# Helix 3 at the Surface of a DUF4145 Domain: A Worked Example in Binder Design

The target is a DUF4145 domain-containing protein from Enterobacterales, and the binder is a 65-residue minibinder.

Target sequence: MDRKKLTSYFSLIESIPWLCPTCKSGTLEIIESSLYKEITQESHAILARYEQWIPEEIMYRYSCMFRCRDHSCNEIIASSGIGFIGIIGYKPDDDGGYPDPIYDDHFIPKYFEPALKLISVPESCPDSVSESLNDSFKLFFSSPSSAANNIRIAVERLLTELGVPDKTAQGGFIKLHNRIEQIPSDYKIFKDALLAIKWNGNAGSHQGGTQLSVDDVIDIYEIIEDVLKKIYDSDQDRIAEIIARINKNKGPGE

Starting design, the first current lead: MATEEEKEALAEYLKEYFEEHGYDEGAEVVRDFVDKSDDPELNNVAIEVLELAAQEAKVQRLMNR

The two are predicted to dock like this:
């Protein structure tokens, strides 16, 4: 999924940036009657303390339902999070005066049920790997660091699927760094990519001391998506079928 | 008075500057521009870009928390 969409807010007047997690292609709409918002306790304190306040100082909490617009899917999605009053544009000012903002509510989701599918996972990807990625999708909006830790677990499971042991002959666990160093020769081109995920994933577990940003987590999503596509994507089979069809027909076919 | 081409060029330059150098450094550039410029239309473009960059920085903070 596009980085800009993953770091977007939503509003009542713009298209919802995310796709339906069930059909993976349908656009979403807000069920406006389901939207509940209320200002935070901190915002109440600001309004009580100051005679003059600006719209940007107001924070909300919200809950709402989205619906998939694809009639054959029609999925319902529950969401909650925070909101604020944001700028959507400016009124025209032909007199050269100070810009006059146009405001609207902006909502930043912290939770989706079902969880959004943040990357494309190949169908032939092993279940053990995809399960860890699904767990990371559940966490991304509320706890990016926890999402990153689950991506690290997906890397450990991938290494197991590629034949890299997770334990010594004595039964002790092998550290992830050493497992990556043992990757089979056919997959050594991915070593640097997996090491990059390891460094950001360790920060997500708080062992490295560095706090991850949302952008850092998106970086490791992009890396793991690319790795999994290169290992498990069957697009080459589809291209071979297209070539065979064209050669059979001696031209465009069905 | 500023042309639409001049306004677009300023907006694009400032937006790229905020993306490359972050909010704090970009805000300094906008302040210096507005202090030196006598053109109210270009100053309004700079202020609008600054306000939208501040909002983007706020969105990033709220997502990372």
């Amino acid at each position: 999924m596009d980085r800009k969409k993953l770091t977007s807010y939503f509003s009542l007047i713009e298209s919802i940036p995310w796709l339906c997690p069930t059909c993976k292609s349908g656009t979403l709409e807000i069920i406006e009657s389901s939207l509940y918002k209320e200002i935070t306790q901190e915002s109440h304190a600001i309004l009580a303390r100051y005679e003059q306040w600006i719209p940007e100082e107001i924070m909300y909490r919200y809950s709402c339902m989205f619906r998939c617009r694809d009639h054959s899917c029609n999925e319902i999605i529950a969401s909650s999070g925070i909101g604020f009053i944001g700028i959507i544009g400016y009124k025209p000012d032909d007199d050269g005066g100070y810009p006059d903002p146009i405001y609207d509510d902006h909502f930043i989701p912290k939770y989706f049920e079902p969880a959004l599918k943040l990357i494309s996972v190949p169908e032939s990807c092993p279940d053990s790997v995809s399960e860890s990625l699904n767990d990371s999708f559940k966490l991304f909006f509320s706890s990016p660091s926890s999402a990153a830790n689950n991506i690290r677990i997906a890397v450990e499971r991938l290494l197991t699927e590629l034949g890299v042991p997770d334990k010594t002959a004595q039964g002790g666990f092998i550290k992830l760094h050493n497992r990556i160093e043992q990757i089979p020769s056919d997959y050594k081109i991915f070593k640097d990519a997996l090491l990059a995920i390891k460094w950001n994933g360790n920060a997500g577990s708080h062992q490295g001391g560095t706090q991850l940003s949302v952008d850092d987590v998106i970086d490791i999503y992009e890396i793991i998506e690319d790795v999994l596509k290169k290992i498990y994507d069957s697009d080459q089979d589809r291209i071979a079928e297209i070539i065979a069809r064209i050669n059979k027909n001696k031209g465009p076919g069905e | 008075m500023a042309t639409e081409e001049e306004k677009e060029a300023l907006a694009e330059y400032l937006k790229e500057y905020f993306e490359e150098h972050g909010y704090d450094e970009g805000a300094e550039v906008v302040r210096d521009f507005v202090d030196k410029s006598d053109d109210p239309e270009l100053n309004n473009v700079a202020i609008e870009v600054l306000e939208l960059a501040a909002q983007e920085a706020k969105v990033q903070r709220l997502m990372n928390r």

The structures are computed models, and every effect on binding described here comes from a calculated interface score, not from an experiment.

## Helix 3 beside strand residues I87 to Y90

The first mutant combines K to E at position 15, E to Y at position 48 and A to G at position 53. Its predicted affinity is lower than that of the starting design, which remains the current lead. In the lead, the binder's E48, on helix 3, packs against target Y90 and P99. Y48 instead lies along target I87, I88, G89 and Y90, and its side chain hydrogen-bonds to the backbone of I88. Meanwhile, the binder's N44 loses its hydrogen bond to the G97 backbone, E51 loses its bond to target Y90, and E51 now sits near target E56, a like charge. That repulsion may contribute to the result. Positions 15 and 53 touch nothing on the target in either model.

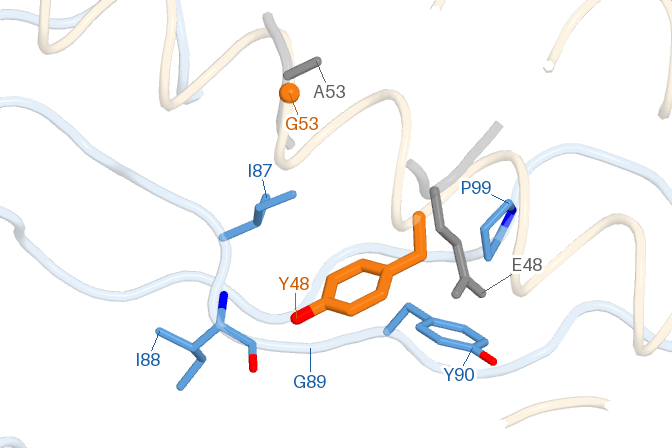
The mutations E48Y and A53G near target I87, I88, G89, Y90 and P99, with the old side chains in gray, the new ones in orange and the target's residues in blue. The close-ups each come from a single predicted structure, whose polar contacts are dashed; the discussion ignores those that don't recur across predictions.

The second mutant keeps E to Y at position 48 and A to G at position 53, and adds A to V at position 57. By the score it is inferior to the current lead, which stays unchanged. Y48 makes the same new contacts with the target strand, and the same two hydrogen bonds, from N44 and E51, disappear. Glycine loosens helices, so G53 may carry a cost in both mutants, but neither isolates it. V57, like A57, faces away from the target.

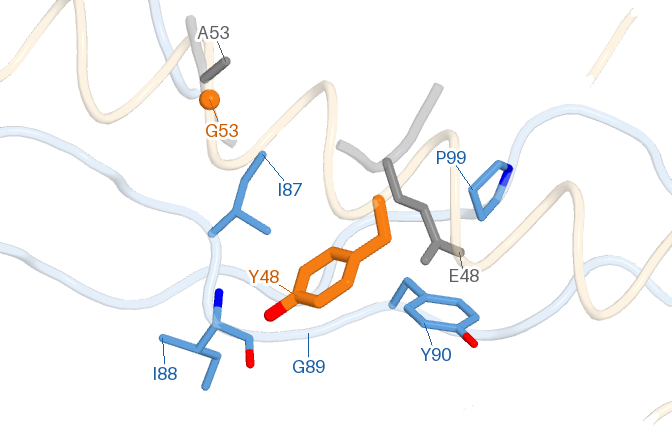
The mutations E48Y and A53G near target I87, I88, G89, Y90 and P99.

## The end of helix 3, near T7 and I108

This mutant pairs N to Q at position 44 with M to F at position 63. Its predicted binding is weaker, and the lead does not change. N44 packs on target P99 and hydrogen-bonds to the backbone of G97; Q44 keeps the packing but not the bond. At the far end of the helix, M63 rests on target T7, S8 and I108. F63 leaves S8, reaches F140, F141 and V214, and gains a hydrogen bond from its own backbone to K110. The larger aromatic ring thus gains contacts, so the lost bond at position 44 may matter more, although the pair cannot be separated.

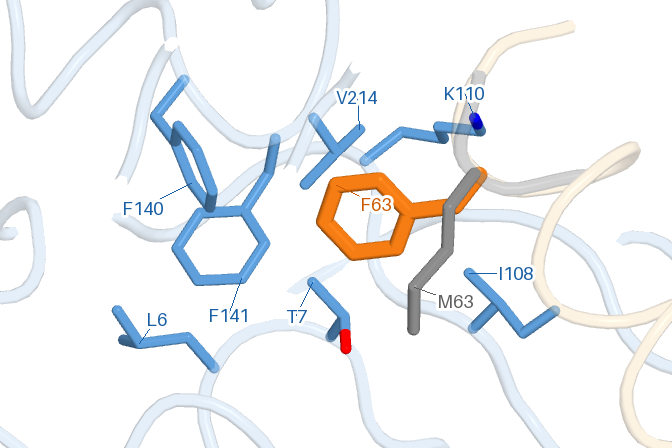
The mutation M63F near target L6, T7, I108, K110, F140, F141 and V214.

## Position 51 and the Y98 to P101 stretch

Here E to K at position 4, E to W at position 51 and A to V at position 57 are made together. The combination is predicted to boost binding by a large margin, and it becomes the current lead. E51 offers the target one hydrogen bond, to Y90. W51 packs across target I87, Y90, Y98, P99, D100 and P101, and also hydrogen-bonds to Y98. A broad aromatic side chain suits this patch of aromatic, proline and aliphatic residues, which probably explains much of the gain. K4 and V57 make no steady contact with the target, though their share is not tested separately. The gain comes even though N44 again loses its bond to the G97 backbone.

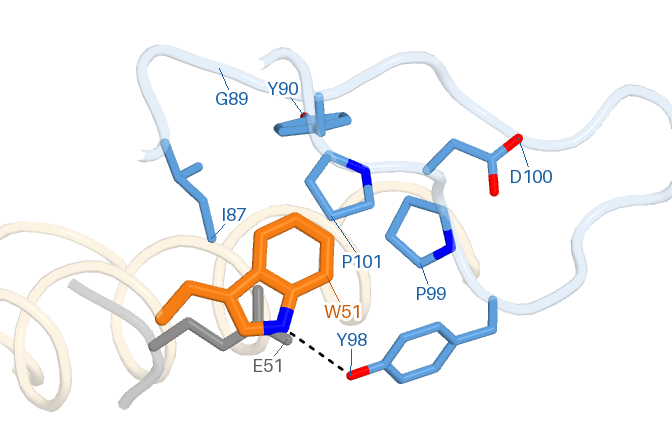
The mutation E51W near target I87, G89, Y90, Y98, P99, D100 and P101.

## The greasy patch around F84 and I108

The next mutant carries Q to N at position 55, L to N at position 62 and N to Q at position 64. It is expected to be a far weaker binder, so the lead is retained. In the lead, Q55 packs on target F84 and G86 and bonds to the I87 backbone, L62 fills a greasy patch of M59, I82, F84 and I108, and N64 packs on S213 and V214 while bonding to the V214 backbone. For the mutant, the modelling settles on no trustworthy placement, so its new contacts cannot be read. Putting polar N62 against that greasy patch is a plausible cause, but the three mutations arrive together.

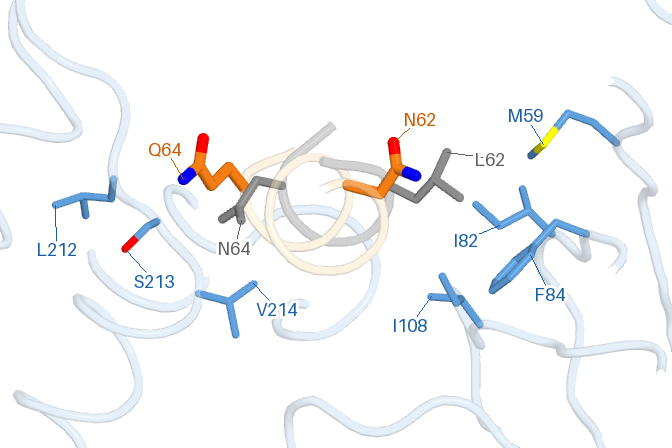
The mutations L62N and N64Q, laid onto the earlier design's pose, near target M59, I82, F84, I108, L212, S213 and V214.

## The start of helix 3, near P92 and P99

Now E to I at position 41, N to V at position 44 and L to V at position 52 are combined. Predicted affinity is much lower, and the lead stands. I41 and V44 both pack on target P92, and V44 keeps P99 but gives up Y90. V52 loses the light touch that L52 has on I87. Elsewhere, W51 loses both its packing on Y98 and its hydrogen bond to that residue. The added greasy contacts may not repay this disturbance around W51.

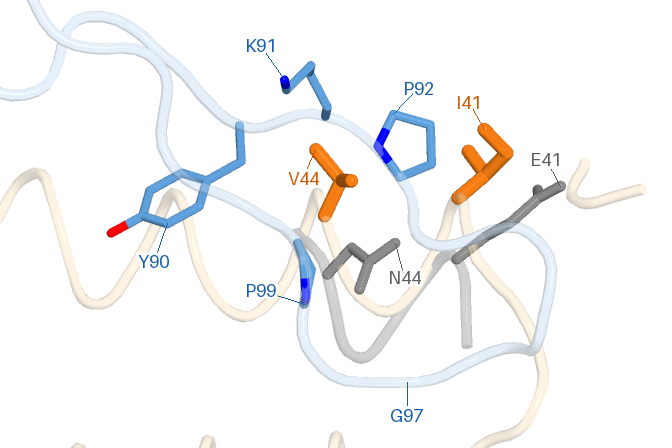
The mutations N44V and E41I near target Y90, K91, P92, G97 and P99.

This mutant joins P to T at position 40 with W to I at position 51. By the score it is greatly inferior, and the lead is kept. P40 packs on target G96, whereas T40 has no steady contact. I51 retains only glancing contact with I87, Y90 and Y98, losing the packing on P99, D100 and P101 and the bond to Y98. Isoleucine is smaller than tryptophan and has no polar group to bond with Y98, which likely accounts for much of the drop.

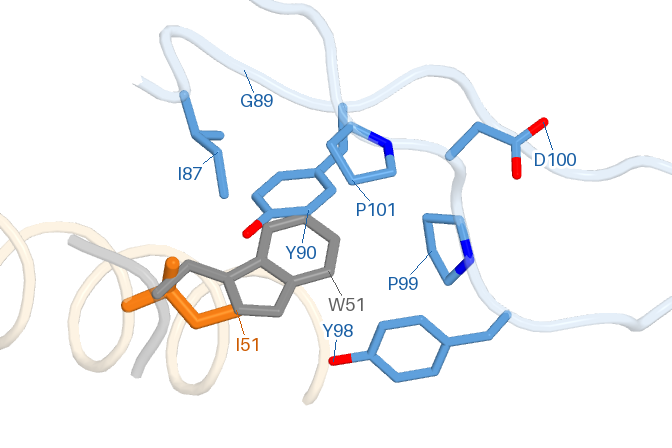
The mutation W51I near target I87, G89, Y90, Y98, P99, D100 and P101.

## Position 55 and strand residues F84 to I87

Q to F at position 55 is tested with M to E at position 63. The pair is predicted to diminish binding severely, and the lead carries on. No dependable pose emerges, so only the lead's contacts can guide the reading. Phenylalanine cannot replace the side-chain hydrogen bond from Q55 to the I87 backbone, and E63 would bring a charge to a site where M63 packs on T7, S8 and I108. Either change could be responsible.

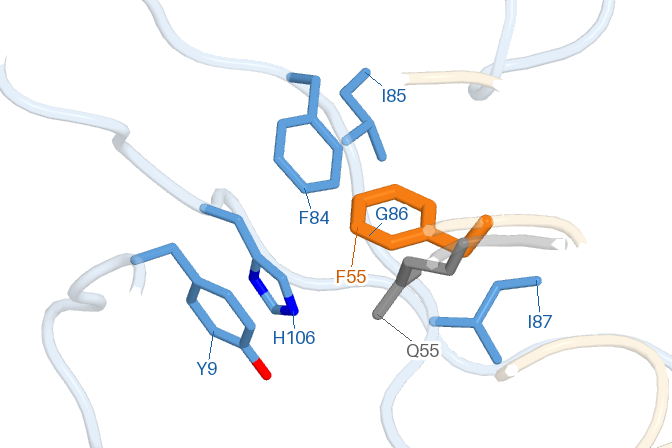
The mutation Q55F, laid onto the earlier design's pose, near target Y9, F84, I85, G86, I87 and H106.

L to A at position 52, Q to R at position 55 and R to K at position 65 come next. The mutant is expected to bind far more weakly, and the lead holds. R55 keeps the bond to the I87 backbone and the packing on F84, trades G86 for Y9 and H106, and so looks well placed. A52 loses a slight touch on I87, K65 keeps only a light one on K110, and W51 no longer packs on D100. These modest losses do not fully explain so large a fall.

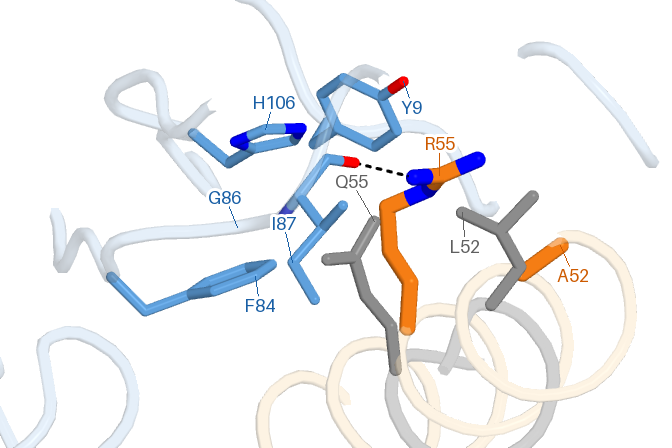
The mutations Q55R and L52A near target Y9, F84, G86, I87 and H106.

## Position 48 and strand residues I87 to Y90

E to Y at position 48 is now made on the W51 background, along with Q to A at position 60. Predicted binding is stronger, and this mutant becomes the current lead. E48 packs only on target Y90; Y48 spreads over I87, I88, G89 and Y90 and bonds to the I88 backbone. An aromatic ring with a hydroxyl group can both pack and hydrogen-bond here, a likely source of the gain. A60 touches nothing on the target, but its contribution is not isolated. The same tyrosine accompanies lower scores in the two earliest mutants, where position 51 is still glutamate and position 53 is glycine.

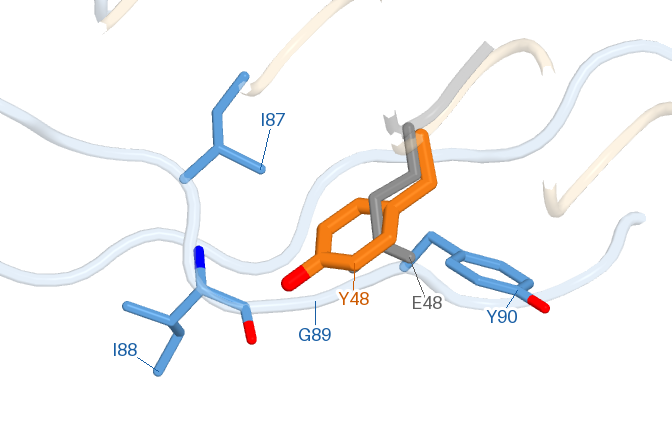
The mutation E48Y near target I87, I88, G89 and Y90.

## Position 51 and the placement of the binder

E to R at position 5, W to F at position 51 and A to I at position 53 form the next mutant. Its predicted affinity is far lower, and the lead is unchanged. The whole binder shifts: F51 now packs on P55, E56, I85, G86, I87 and Y103, while P40 loses G96 and N44 loses Y90 and P99. New contacts from K7 and R31 do not compensate. Losing the tryptophan may loosen the original placement, but the model cannot say which mutation causes the shift.

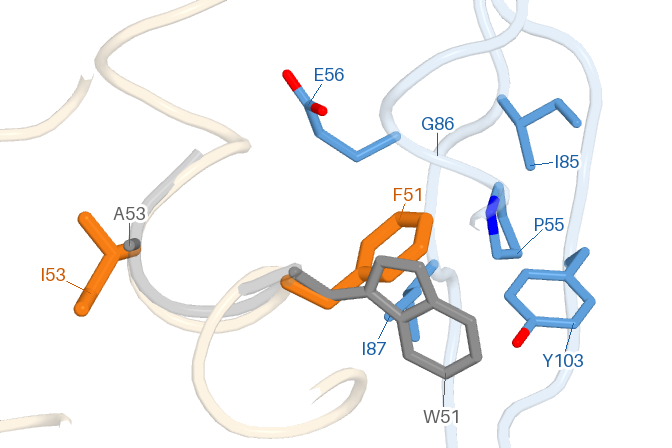
The mutations W51F and A53I near target P55, E56, I85, G86, I87 and Y103, with the old binder laid onto the new pose.

## Along the length of helix 3

Y to R at position 48 is combined with M to K at position 63 and R to K at position 65. By the score the result is much inferior, and the lead remains. In the lead, Y48 covers I87 to Y90, M63 packs on T7, S8, Y9 and I108, and R65 bonds to T7 and forms a salt bridge with D215. The mutant yields no reliable pose. Charge replacing an aromatic ring at 48 and a greasy side chain at 63 may both hurt.

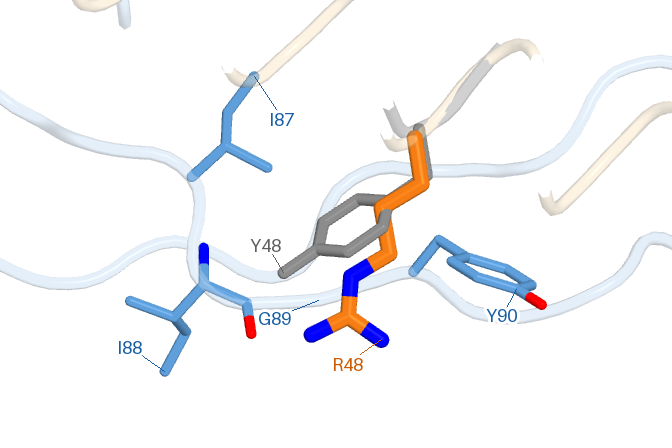
The mutation Y48R, laid onto the earlier design's pose, near target I87, I88, G89 and Y90.

V to F at position 45, Q to E at position 55 and K to R at position 58 follow. Binding is predicted to be far weaker, and the lead persists. V45 only grazes Y90, but Q55 bonds to the I87 backbone, and K58 bonds to the E56 backbone while packing on F84. No convincing placement is found. E55 brings a negative charge in place of a neutral side chain, a possible but unproven cause.

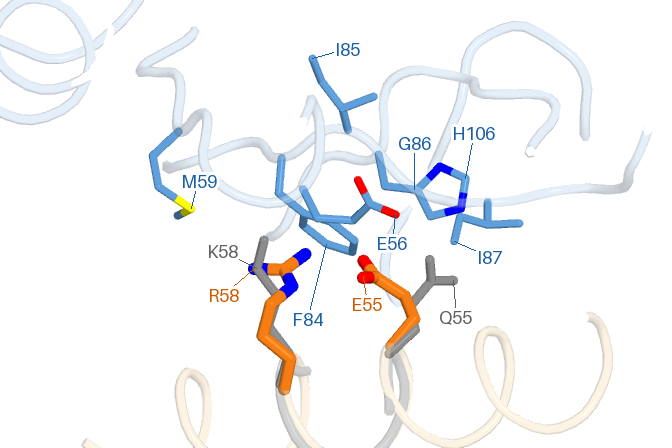
The mutations Q55E and K58R, laid onto the earlier design's pose, near target E56, M59, F84, I85, G86, I87 and H106.

P to H at position 40, K to M at position 58 and M to Q at position 63 are changed together. The mutant is expected to be a much weaker binder, and the lead is kept. Its pose cannot be trusted. M58 cannot supply the hydrogen bond that K58 makes to the E56 backbone, and Q63 is more polar than the methionine it replaces; P40's packing on G96 is also at stake.

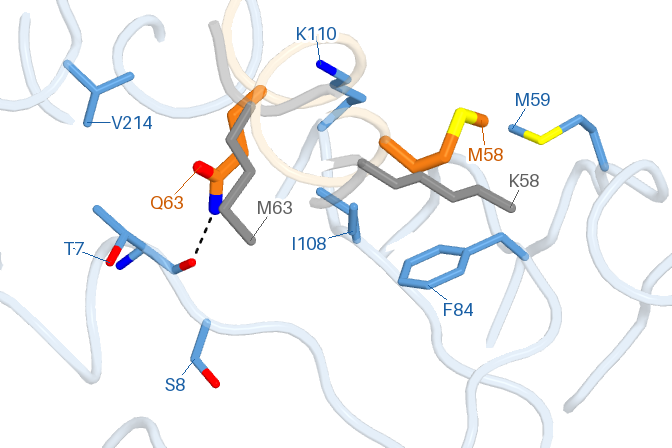
The mutations M63Q and K58M near target T7, S8, M59, F84, I108, K110 and V214.

E to D at position 41, Y to N at position 48 and L to Y at position 62 make up the following mutant. Predicted affinity falls steeply, and the lead stays. The computed pose is again unreliable. N48 lacks the ring that packs along the strand, and Y62 is bulkier and more polar than the leucine resting on M59, I82 and I108. E41 has only slight contact with Y90.

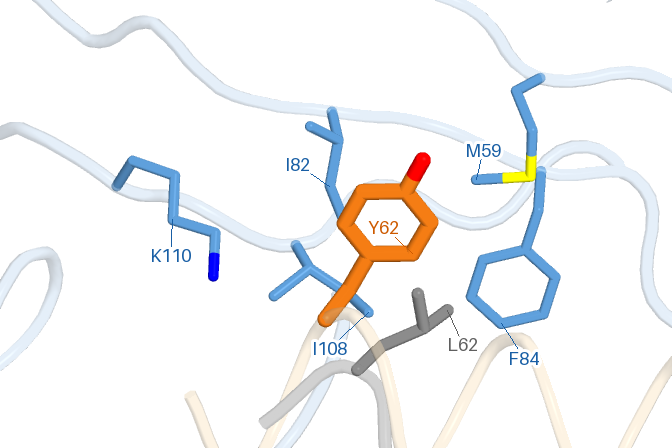
The mutation L62Y near target M59, I82, F84, I108 and K110.

N to W at position 44, Y to T at position 48 and K to F at position 58 are next. The set is predicted to diminish binding sharply, leaving the lead in place. The model offers no firm position for the binder. T48 is too small to match the tyrosine's packing, and F58 cannot make the lysine's hydrogen bond; W44 is far bulkier than the asparagine on Y90 and P99. The causes cannot be separated.

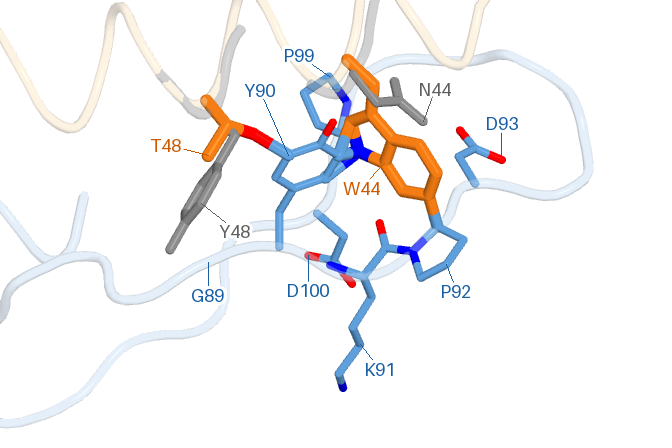
The mutations N44W and Y48T near target G89, Y90, K91, P92, D93, P99 and D100.

## Positions 51 and 63 together

W to F at position 51 is paired with M to R at position 63. By the score this mutant is far inferior, and the lead is not replaced. F51 still packs on I87, Y98, P99 and P101, but loses D100 and the bond to Y98, which a phenylalanine side chain cannot make. R63 keeps T7 and adds V214, while S8, Y9 and I108 are lost. Both changes plausibly contribute.

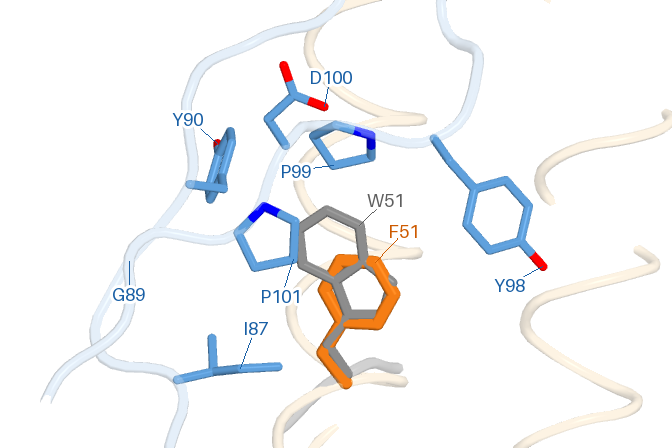
The mutation W51F near target I87, G89, Y90, Y98, P99, D100 and P101.

## The assembled interface

The best design overall is the E48Y and Q60A mutant, which also carries E4K, E51W and A57V. Its predicted affinity is far higher than that of the starting design.

Final design: MATKEEKEALAEYLKEYFEEHGYDEGAEVVRDFVDKSDDPELNNVAIYVLWLAAQEVKVARLMNR

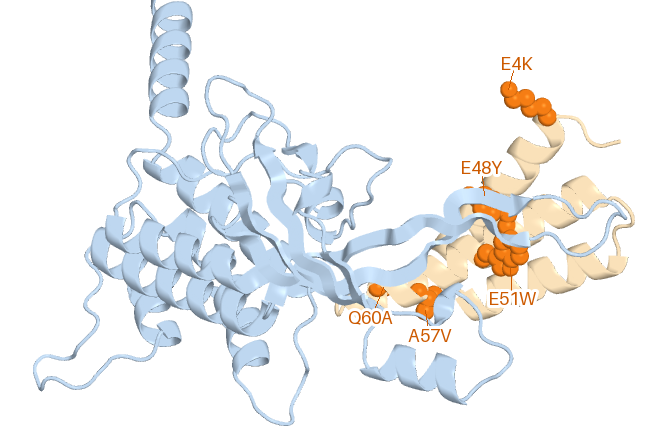
The whole final complex, with the target in pale blue, the binder in pale orange and the side chains that differ from the start as orange spheres.

## What this target wants from a binder

The predictions favor a helix that presents broad aromatic side chains to the target's strand and the Y98 to P101 stretch. Position 51 favors tryptophan, which packs widely and bonds to Y98; isoleucine and phenylalanine both accompany large losses, always with other mutations. Position 48 favors tyrosine once W51 is present, while arginine, asparagine and threonine appear only in poor combinations.

Position 55 favors glutamine, a neutral side chain that bonds to the I87 backbone. Position 58 favors lysine, which bonds to the E56 backbone. Positions 62 and 63 favor leucine and methionine against greasy surroundings, and polar or charged replacements are best avoided there. Even aromatic ones, Y62 and F63, come with lower scores. At position 44, asparagine outscores the combinations containing glutamine, valine or tryptophan.

Most of these substitutions are tested in groups, so they are cautions rather than isolated verdicts. The predictions favor keeping this set of contacts intact and changing one position at a time to learn which matter most.